The surface this binder covers lies along the edge of a sheet and spills onto the neighbouring loops, with nonpolar, aromatic and charged side chains all exposed. It belongs to an oxidized purine nucleoside triphosphate hydrolase from Mucoromycotina, and its partner is an 87-residue minibinder. Every structure and every effect on binding here is computed, with nothing measured at the bench.

Our target: MKKRGFGANKFNGNYIAIIHNQQCIHAQIKGFGGKVELGETIEEGARRELFEEAGIEAIDMKKVAINLFTFEHDPVALETHIFVVESFKGEPIETEEMRPEWFDYKDIPFDQMWTDDKYWFPFLLELKKFIGYFHFAQDQKTILKQQLNTVDDGHVLTEFDLKSII

Our starting binder: MSFESLFDSDNLVEVESESEDGVRVRLIVKEEDAEKAEEILKEAREEAENGEEFKELVKEKVREAIEDGEKLNVPIIFSRNEEGYLQ

The two are predicted to dock like this:
């Protein structure tokens, strides 16, 4: 049974969306190669993992967001950096970990994705920068509290910033 | 006793430390707990042989502090140092 490209592990990772002609490929970076390696930038790690998981070489990759996730009864938070790729070389390929598929924006299968995605994906598809905070219940599906704010295009997204949710 | 969200807390501060191999730990805690958080990070850093052990020791020491009645009920963020800089 081939794996679908959804439900990937978000731990200490990157999230990469590829958009082209009002369509999006859902691609996620999983625990395998999901971490930034010593000697590479966060962006370099994202490019490497996109190529390893989908066979795509990003030409134009922009960081558009940082989300922080917290979970009931777990002190460990997840900081996720979100990138958009608008131009690339190659065609998406199926790997053991990932089956990339093109979706029209209206057909993005949010019910098969993490619960938070439907709230911030509209900003991503409009290429708006944003910072989000999502506090999940122990089931990792129910969002108990959330804050999601757009920021100016000139805002530098280096790490999650507490001021962005106050 | 439920774990607090960032919306439920005031006077939050960030305390951080980094291992030699570039594993960075950030604790977001109430200001009144900052000294304890710094102590945890210092002890974990001194005891750890590498970044992976540093992460595990921080988790262990935070759990121990909570069991001892400390109110460190806010997130631990593990990340990497920003790219292109050597320690």
């Amino acid at each position: 049974m081939k794996k679908r490209g959804f439900g990937a592990n978000k731990f200490n990772g990157n999230y990469i969306a590829i958009i082209h002609n009002q369509q999006c490929i859902h691609a996620q970076i999983k625990g395998f190669g999901g971490k930034v390696e010593l000697g590479e930038t966060i962006e370099e790690g994202a490019r490497r993992e996109l190529f390893e998981e989908a066979g795509i070489e990003a030409i134009d990759m922009k960081k558009v967001a940082i989300n922080l996730f917290t979970f009931e009864h777990d002190p460990v938070a997840l900081e996720t950096h979100i990138f958009v790729v608008e131009s690339f070389k190659g065609e998406p390929i199926e790997t053991e970990e990932m089956r990339p598929e093109w979706f029209d924006y209206k057909d993005i299968p949010f019910d098969q994705m993490w619960t938070d995605d439907k709230y911030w994906f509209p900003f991503l598809l409009e290429l708006k920068k944003f910072i989000g905070y999502f506090h999940f219940a122990q089931d990792q599906k129910t969002i108990l509290k959330q804050q999601l704010n757009t920021v100016d295009d000139g805002h530098v997204l280096t790490e999650f910033d507490l001021k962005s949710i106050i | 006793m439920s774990f607090e969200s960032l919306f439920d807390s005031d006077n939050l501060v960030e305390v951080e430390s980094e291992s030699e191999d570039g594993v960075r730990v950030r604790l977001i805690v109430k200001e009144e707990d900052a000294e304890k958080a710094e102590e945890i990070l210092k002890e974990a850093r001194e005891e750890a042989e590498n970044g992976e052990e540093f992460k595990e020791l921080v988790k262990e020491k935070v759990r121990e502090a909570i069991e001892d009645g400390e109110k460190l009920n806010v997130p631990i963020i593990f990340s990497r140092n920003e790219e292109g800089y050597l320690q």

Each round tries a few swaps on the running best.

We begin with L6->K/I28->V/K59->Q, which ranks far lower than the start. The binder's L6 rests against target Y133, L162 and I165, its I28 against L162, and its K59 against V76. A charge in that oily patch and a shorter neighbour could both hurt, but the variant has no reliable pose to inspect.

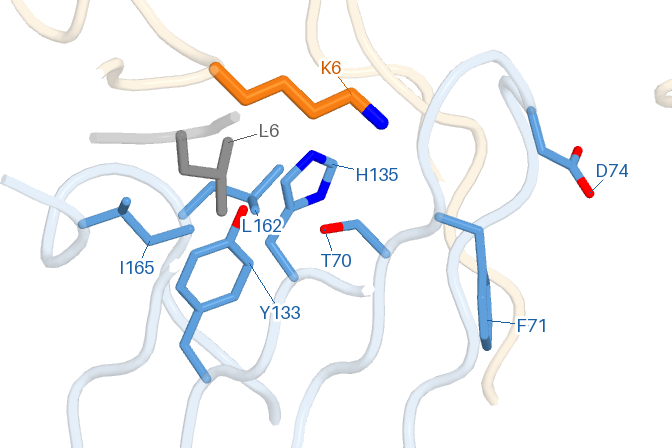
L6->K near target Y133, L162 and I165, with the old side chain gray, the new one orange and target residues blue. Only one of the repeated predictions is pictured each time, with dashes for its possible hydrogen bonds; the discussion ignores those that don't recur across predictions.

Round two, F7->H/E14->R, is predicted to weaken binding sharply. Binder F7 lies on target Y133, K145 and Q147, and histidine offers a smaller, more polar ring. Arginine should relieve the repulsion between binder E14 and target E159, so I suspect the histidine, though the variant cannot be placed with confidence.

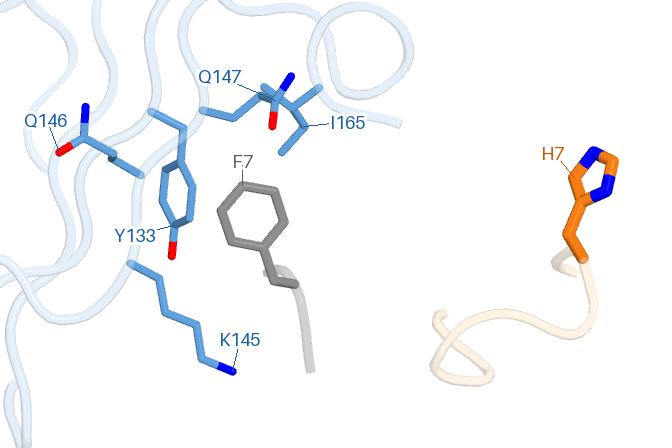
F7->H laid onto the earlier pose, near target Y133, K145 and Q147.

Next comes S5->Y/R26->Y, and it ranks lower. Binder R26 forms salt bridges with target E79 and E159 and hydrogen-bonds to the backbone of F160. Tyrosine cannot supply that charge, and it is a bulky replacement for S5 beside target Y133, H135 and K145. The new pose is uncertain, so either could matter.

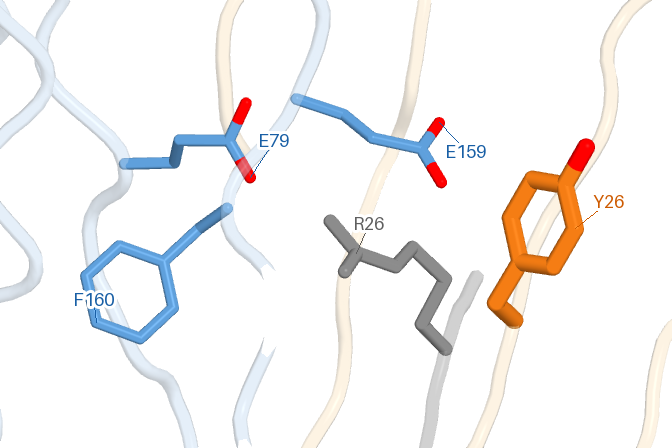
R26->Y with target E79, E159 and F160.

With D8->Q/D21->V/I76->V, predicted binding weakens greatly. Glutamine gives up the charge that pairs binder D8 with target K145, and valine trims I76, which sits on target P75 and V76. Binder D21 only grazes target L38. No dependable pose emerges to separate these effects.

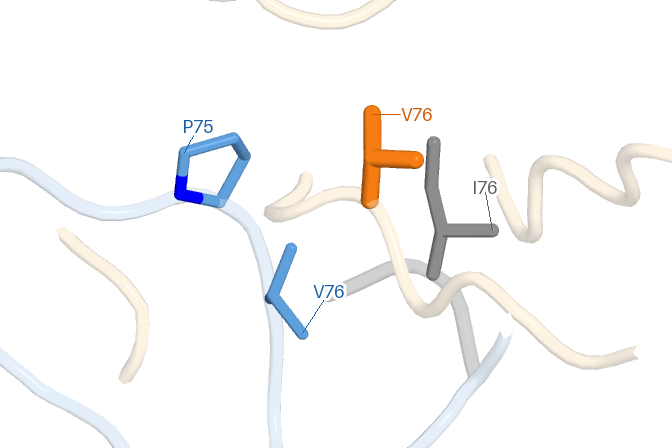
I76->V beside target P75 and V76.

Round five tries I76->F/I77->V/E83->R and ranks lower. Binder I76 makes backbone hydrogen bonds with target P75 and A77, while I77 leans on L68 and E79. Reshaping both side chains may unsettle this strand pairing, though the pose is too doubtful to say. Binder E83 merely brushes target T41.

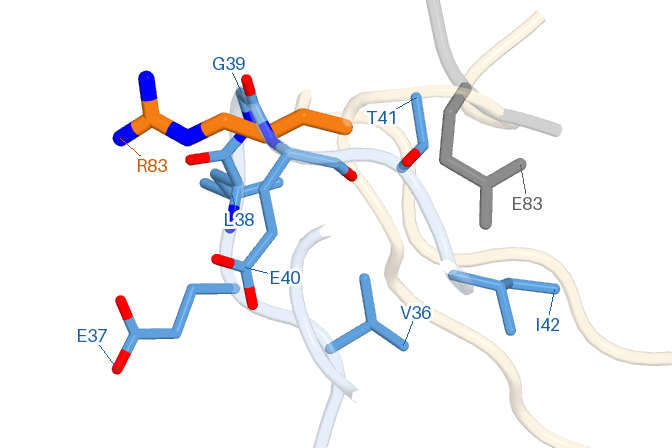
E83->R laid onto the earlier pose, near target L38, E40 and T41.

F7->Y/F78->Y is predicted to weaken binding. Each swap adds just a hydroxyl, one to the ring against target Y133, the other to the ring against target V76. Burying a hydroxyl without a partner is costly, which is a possible explanation, but we have no trustworthy pose.

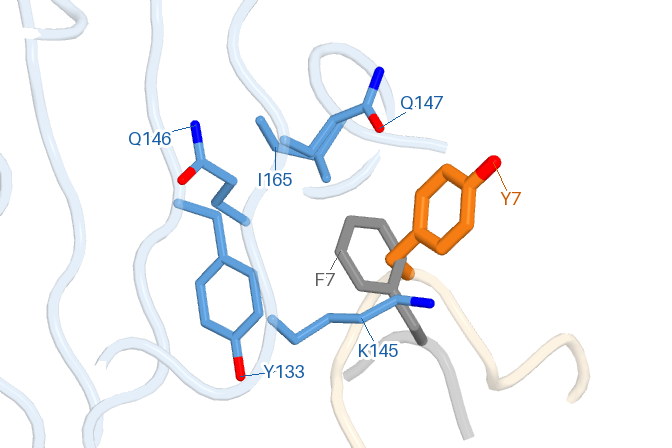
F7->Y near target Y133, K145 and Q147.

Round seven, L12->Y/E14->M/R24->E, ranks below the running best. Binder L12 hardly reaches target L162. Methionine removes one acid near target E159, but R24->E introduces another in place of a salt bridge to that same residue. The reversal is a plausible culprit, with the pose again unresolved.

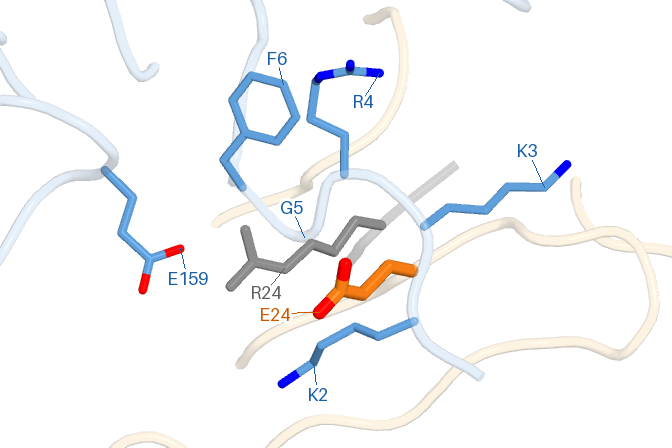
R24->E with target E159 and K2 through F6.

Now S5->D/P75->V, which ranks far higher. Binder S5 simply rested on target Y133, H135 and K145; aspartate hydrogen-bonds to Y133, stays against H135 and forms a salt bridge with K145. The binder's P75 only skimmed the target, whereas valine, a natural strand residue, settles onto target T70. The pose shifts, bringing binder L12 onto target I166. Either swap or both may be responsible, and the pair becomes the running best.

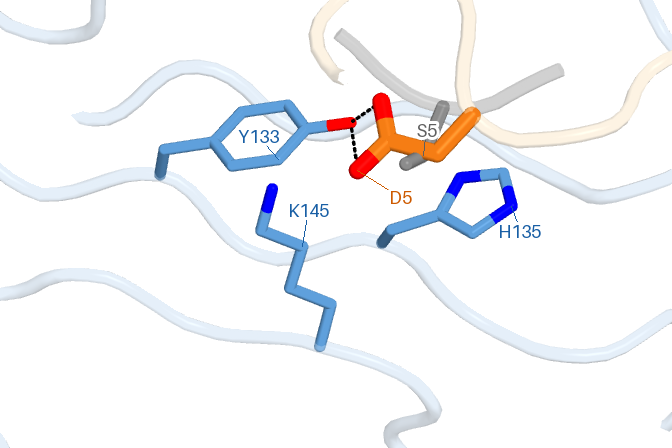
S5->D with target Y133, H135 and K145.

Round nine brings F3->Q/D8->E/I28->F and is predicted to strengthen binding. Binder F3 lay on target H73, D74 and P75, and glutamine makes no lasting contact. E8 keeps the salt bridge to target K145, while the broader F28 covers target D161 as well as L162. As the pose moves, binder D5 loses its bridge to K145, F7 leaves L162 and L12 leaves I166. The larger ring may help, but these mixed changes don't settle the cause. All three swaps carry forward.

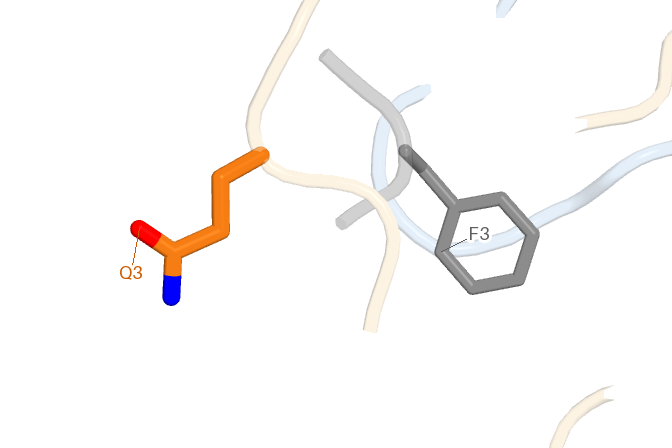
F3->Q, with the old binder laid onto the new pose and no target residue close enough to draw.

For E14->R/E20->D/R80->L, the ranking is essentially unchanged. Binder R14 turns repulsion from target E159 into salt bridges with E159 and D161, and touches L162. Unlike the arginine it replaces, L80 nestles against target F11, V36 and L38, while position 20 stays out of contact. The shifted pose also puts binder E16 near target E159, perhaps offsetting the gains. We keep the running best.

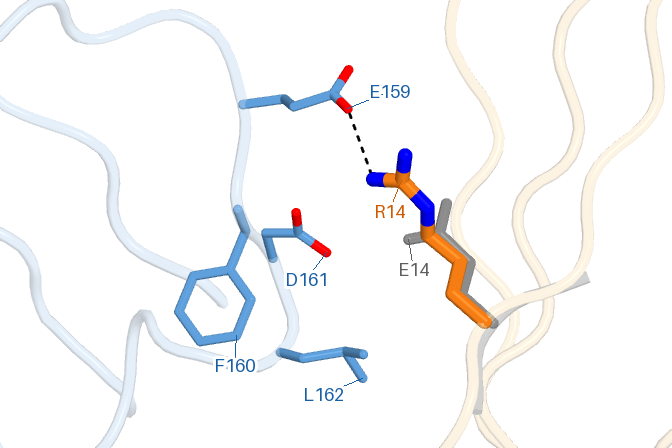
R14 from E14->R, with target E159, D161 and L162.

Round eleven, F7->H/R26->M/K59->Y, ranks much lower. Binder F7 by now sits among target L68, Y133 and I165, a nonpolar setting that probably suits histidine poorly. Methionine cannot make the salt bridges of R26, and tyrosine replaces the K59 lying on target V76. Without a credible pose, the blame stays shared.

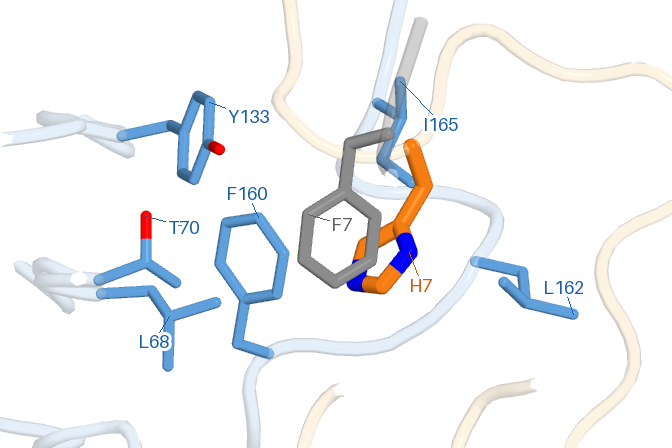
F7->H laid onto the earlier pose, near target L68, Y133 and I165.

A large predicted weakening of binding follows F28->I/N81->D/G84->D. Back at isoleucine, binder position 28 keeps target L162 but loses D161. Positions 81 and 84, which lightly touched the target loop around K35, now just graze I42 in a shifted pose. This fits a benefit from F28, although the added acids may also contribute.

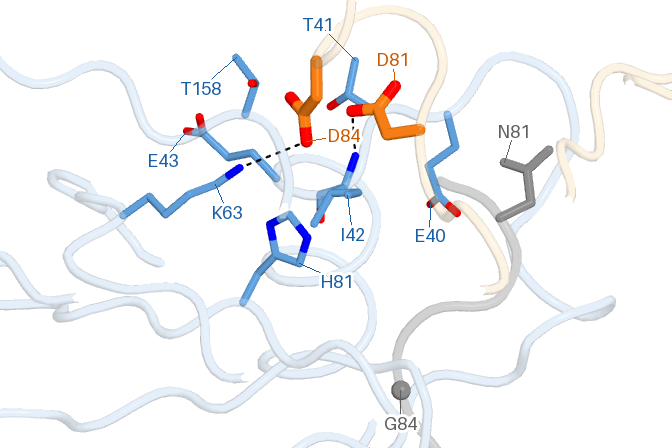
N81->D and G84->D, with the old binder laid onto the new pose, near target E40, T41, I42 and E43.

Round thirteen, F7->W/I76->W/E83->H, also ranks far lower. Binder W7 keeps the old ring's partners, adds target L162 and hydrogen-bonds to Y133. But W76 loses the backbone bonds to target P75 and A77, binder F78 comes off V76, and F28 comes off D161. H83 stays peripheral. The broken strand pairing probably outweighs the gains, which include a salt bridge from binder R63 to target D74.

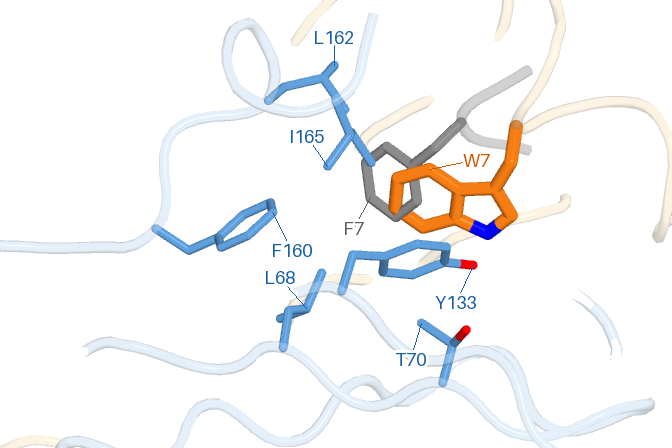
F7->W among target L68, Y133, L162 and I165.

V74->L/Q87->K is predicted to weaken binding. Binder position 74 just skims target P75 with either side chain, and K87 loses the glutamine's faint contact with target V76, A77 and L78. The pose moves and binder I77 reaches target E79. These small changes don't explain the drop.

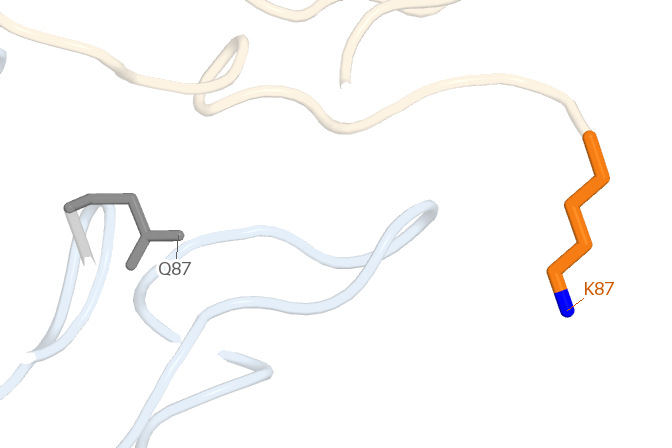
Q87->K, with the old binder laid onto the new pose and no target residue near enough to show.

With E14->R/K71->G, the design ranks level with the running best. Binder R14 again bridges to target E159 and D161, and position 71 has no stable contact before or after. Glycine may carry a cost of its own, but twice now these attractive salt bridges have come with no net gain.

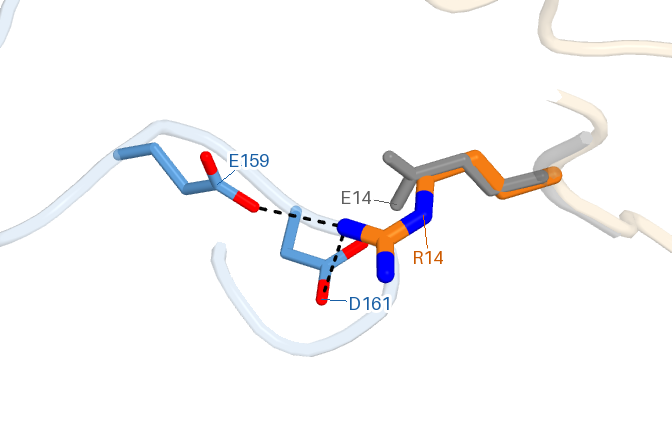
E14->R with target E159 and D161.

Round sixteen, D21->L/G84->D/Y85->M, ranks lower. Binder position 21 loses its light touch on target L38, D84 drifts from target G34 and K35 toward E40 and T41, and position 85 stays clear of the target. F28 again slips off target D161. Both variants with D84 lose that contact, though neither tests the aspartate alone.

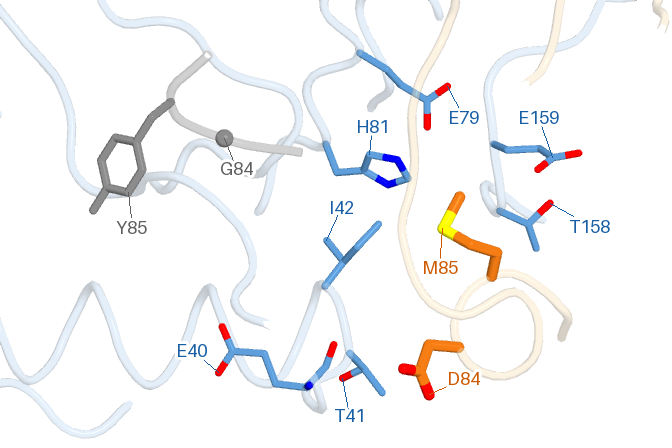
Y85->M and G84->D, with the old binder laid onto the new pose, near target E40, T41, I42 and E79.

The overall best is therefore the design from round nine, carrying F3->Q/S5->D/D8->E/I28->F/P75->V. It ranks far higher than the start, and its interface is modelled with confidence.

Here is its sequence: MSQEDLFESDNLVEVESESEDGVRVRLFVKEEDAEKAEEILKEAREEAENGEEFKELVKEKVREAIEDGEKLNVVIIFSRNEEGYLQ

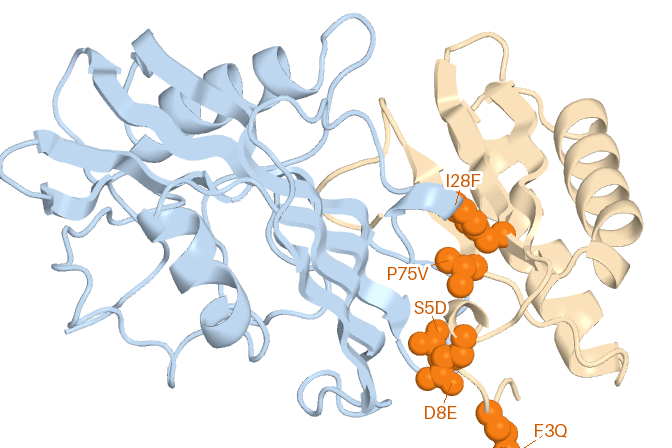
The final complex, with the target pale blue, the binder pale orange and side chains that differ from the start as orange spheres.

So what does this target want? The predictions favor a binder strand paired with the backbone of target P75 and A77, with V75 on target T70, I76 on P75 and V76, I77 on L68, and F78 on V76. They favor phenylalanine at binder position 7 against target L68, Y133 and I165, and at 28 across D161 and L162. Around these sit the charged residues: binder D5 hydrogen-bonded to target Y133, E8 paired with K145, R24 with E159, and R26 with both E79 and E159.

Since the swaps always came in groups, the warnings are inferences. The predictions lean against replacing binder F7, resizing I76, giving up the positive charge at 24 or 26, and placing aspartate at 84. Extra salt bridges from position 14 bring no clear predicted benefit, so preserve the strand pairing and the nonpolar contacts before adding more.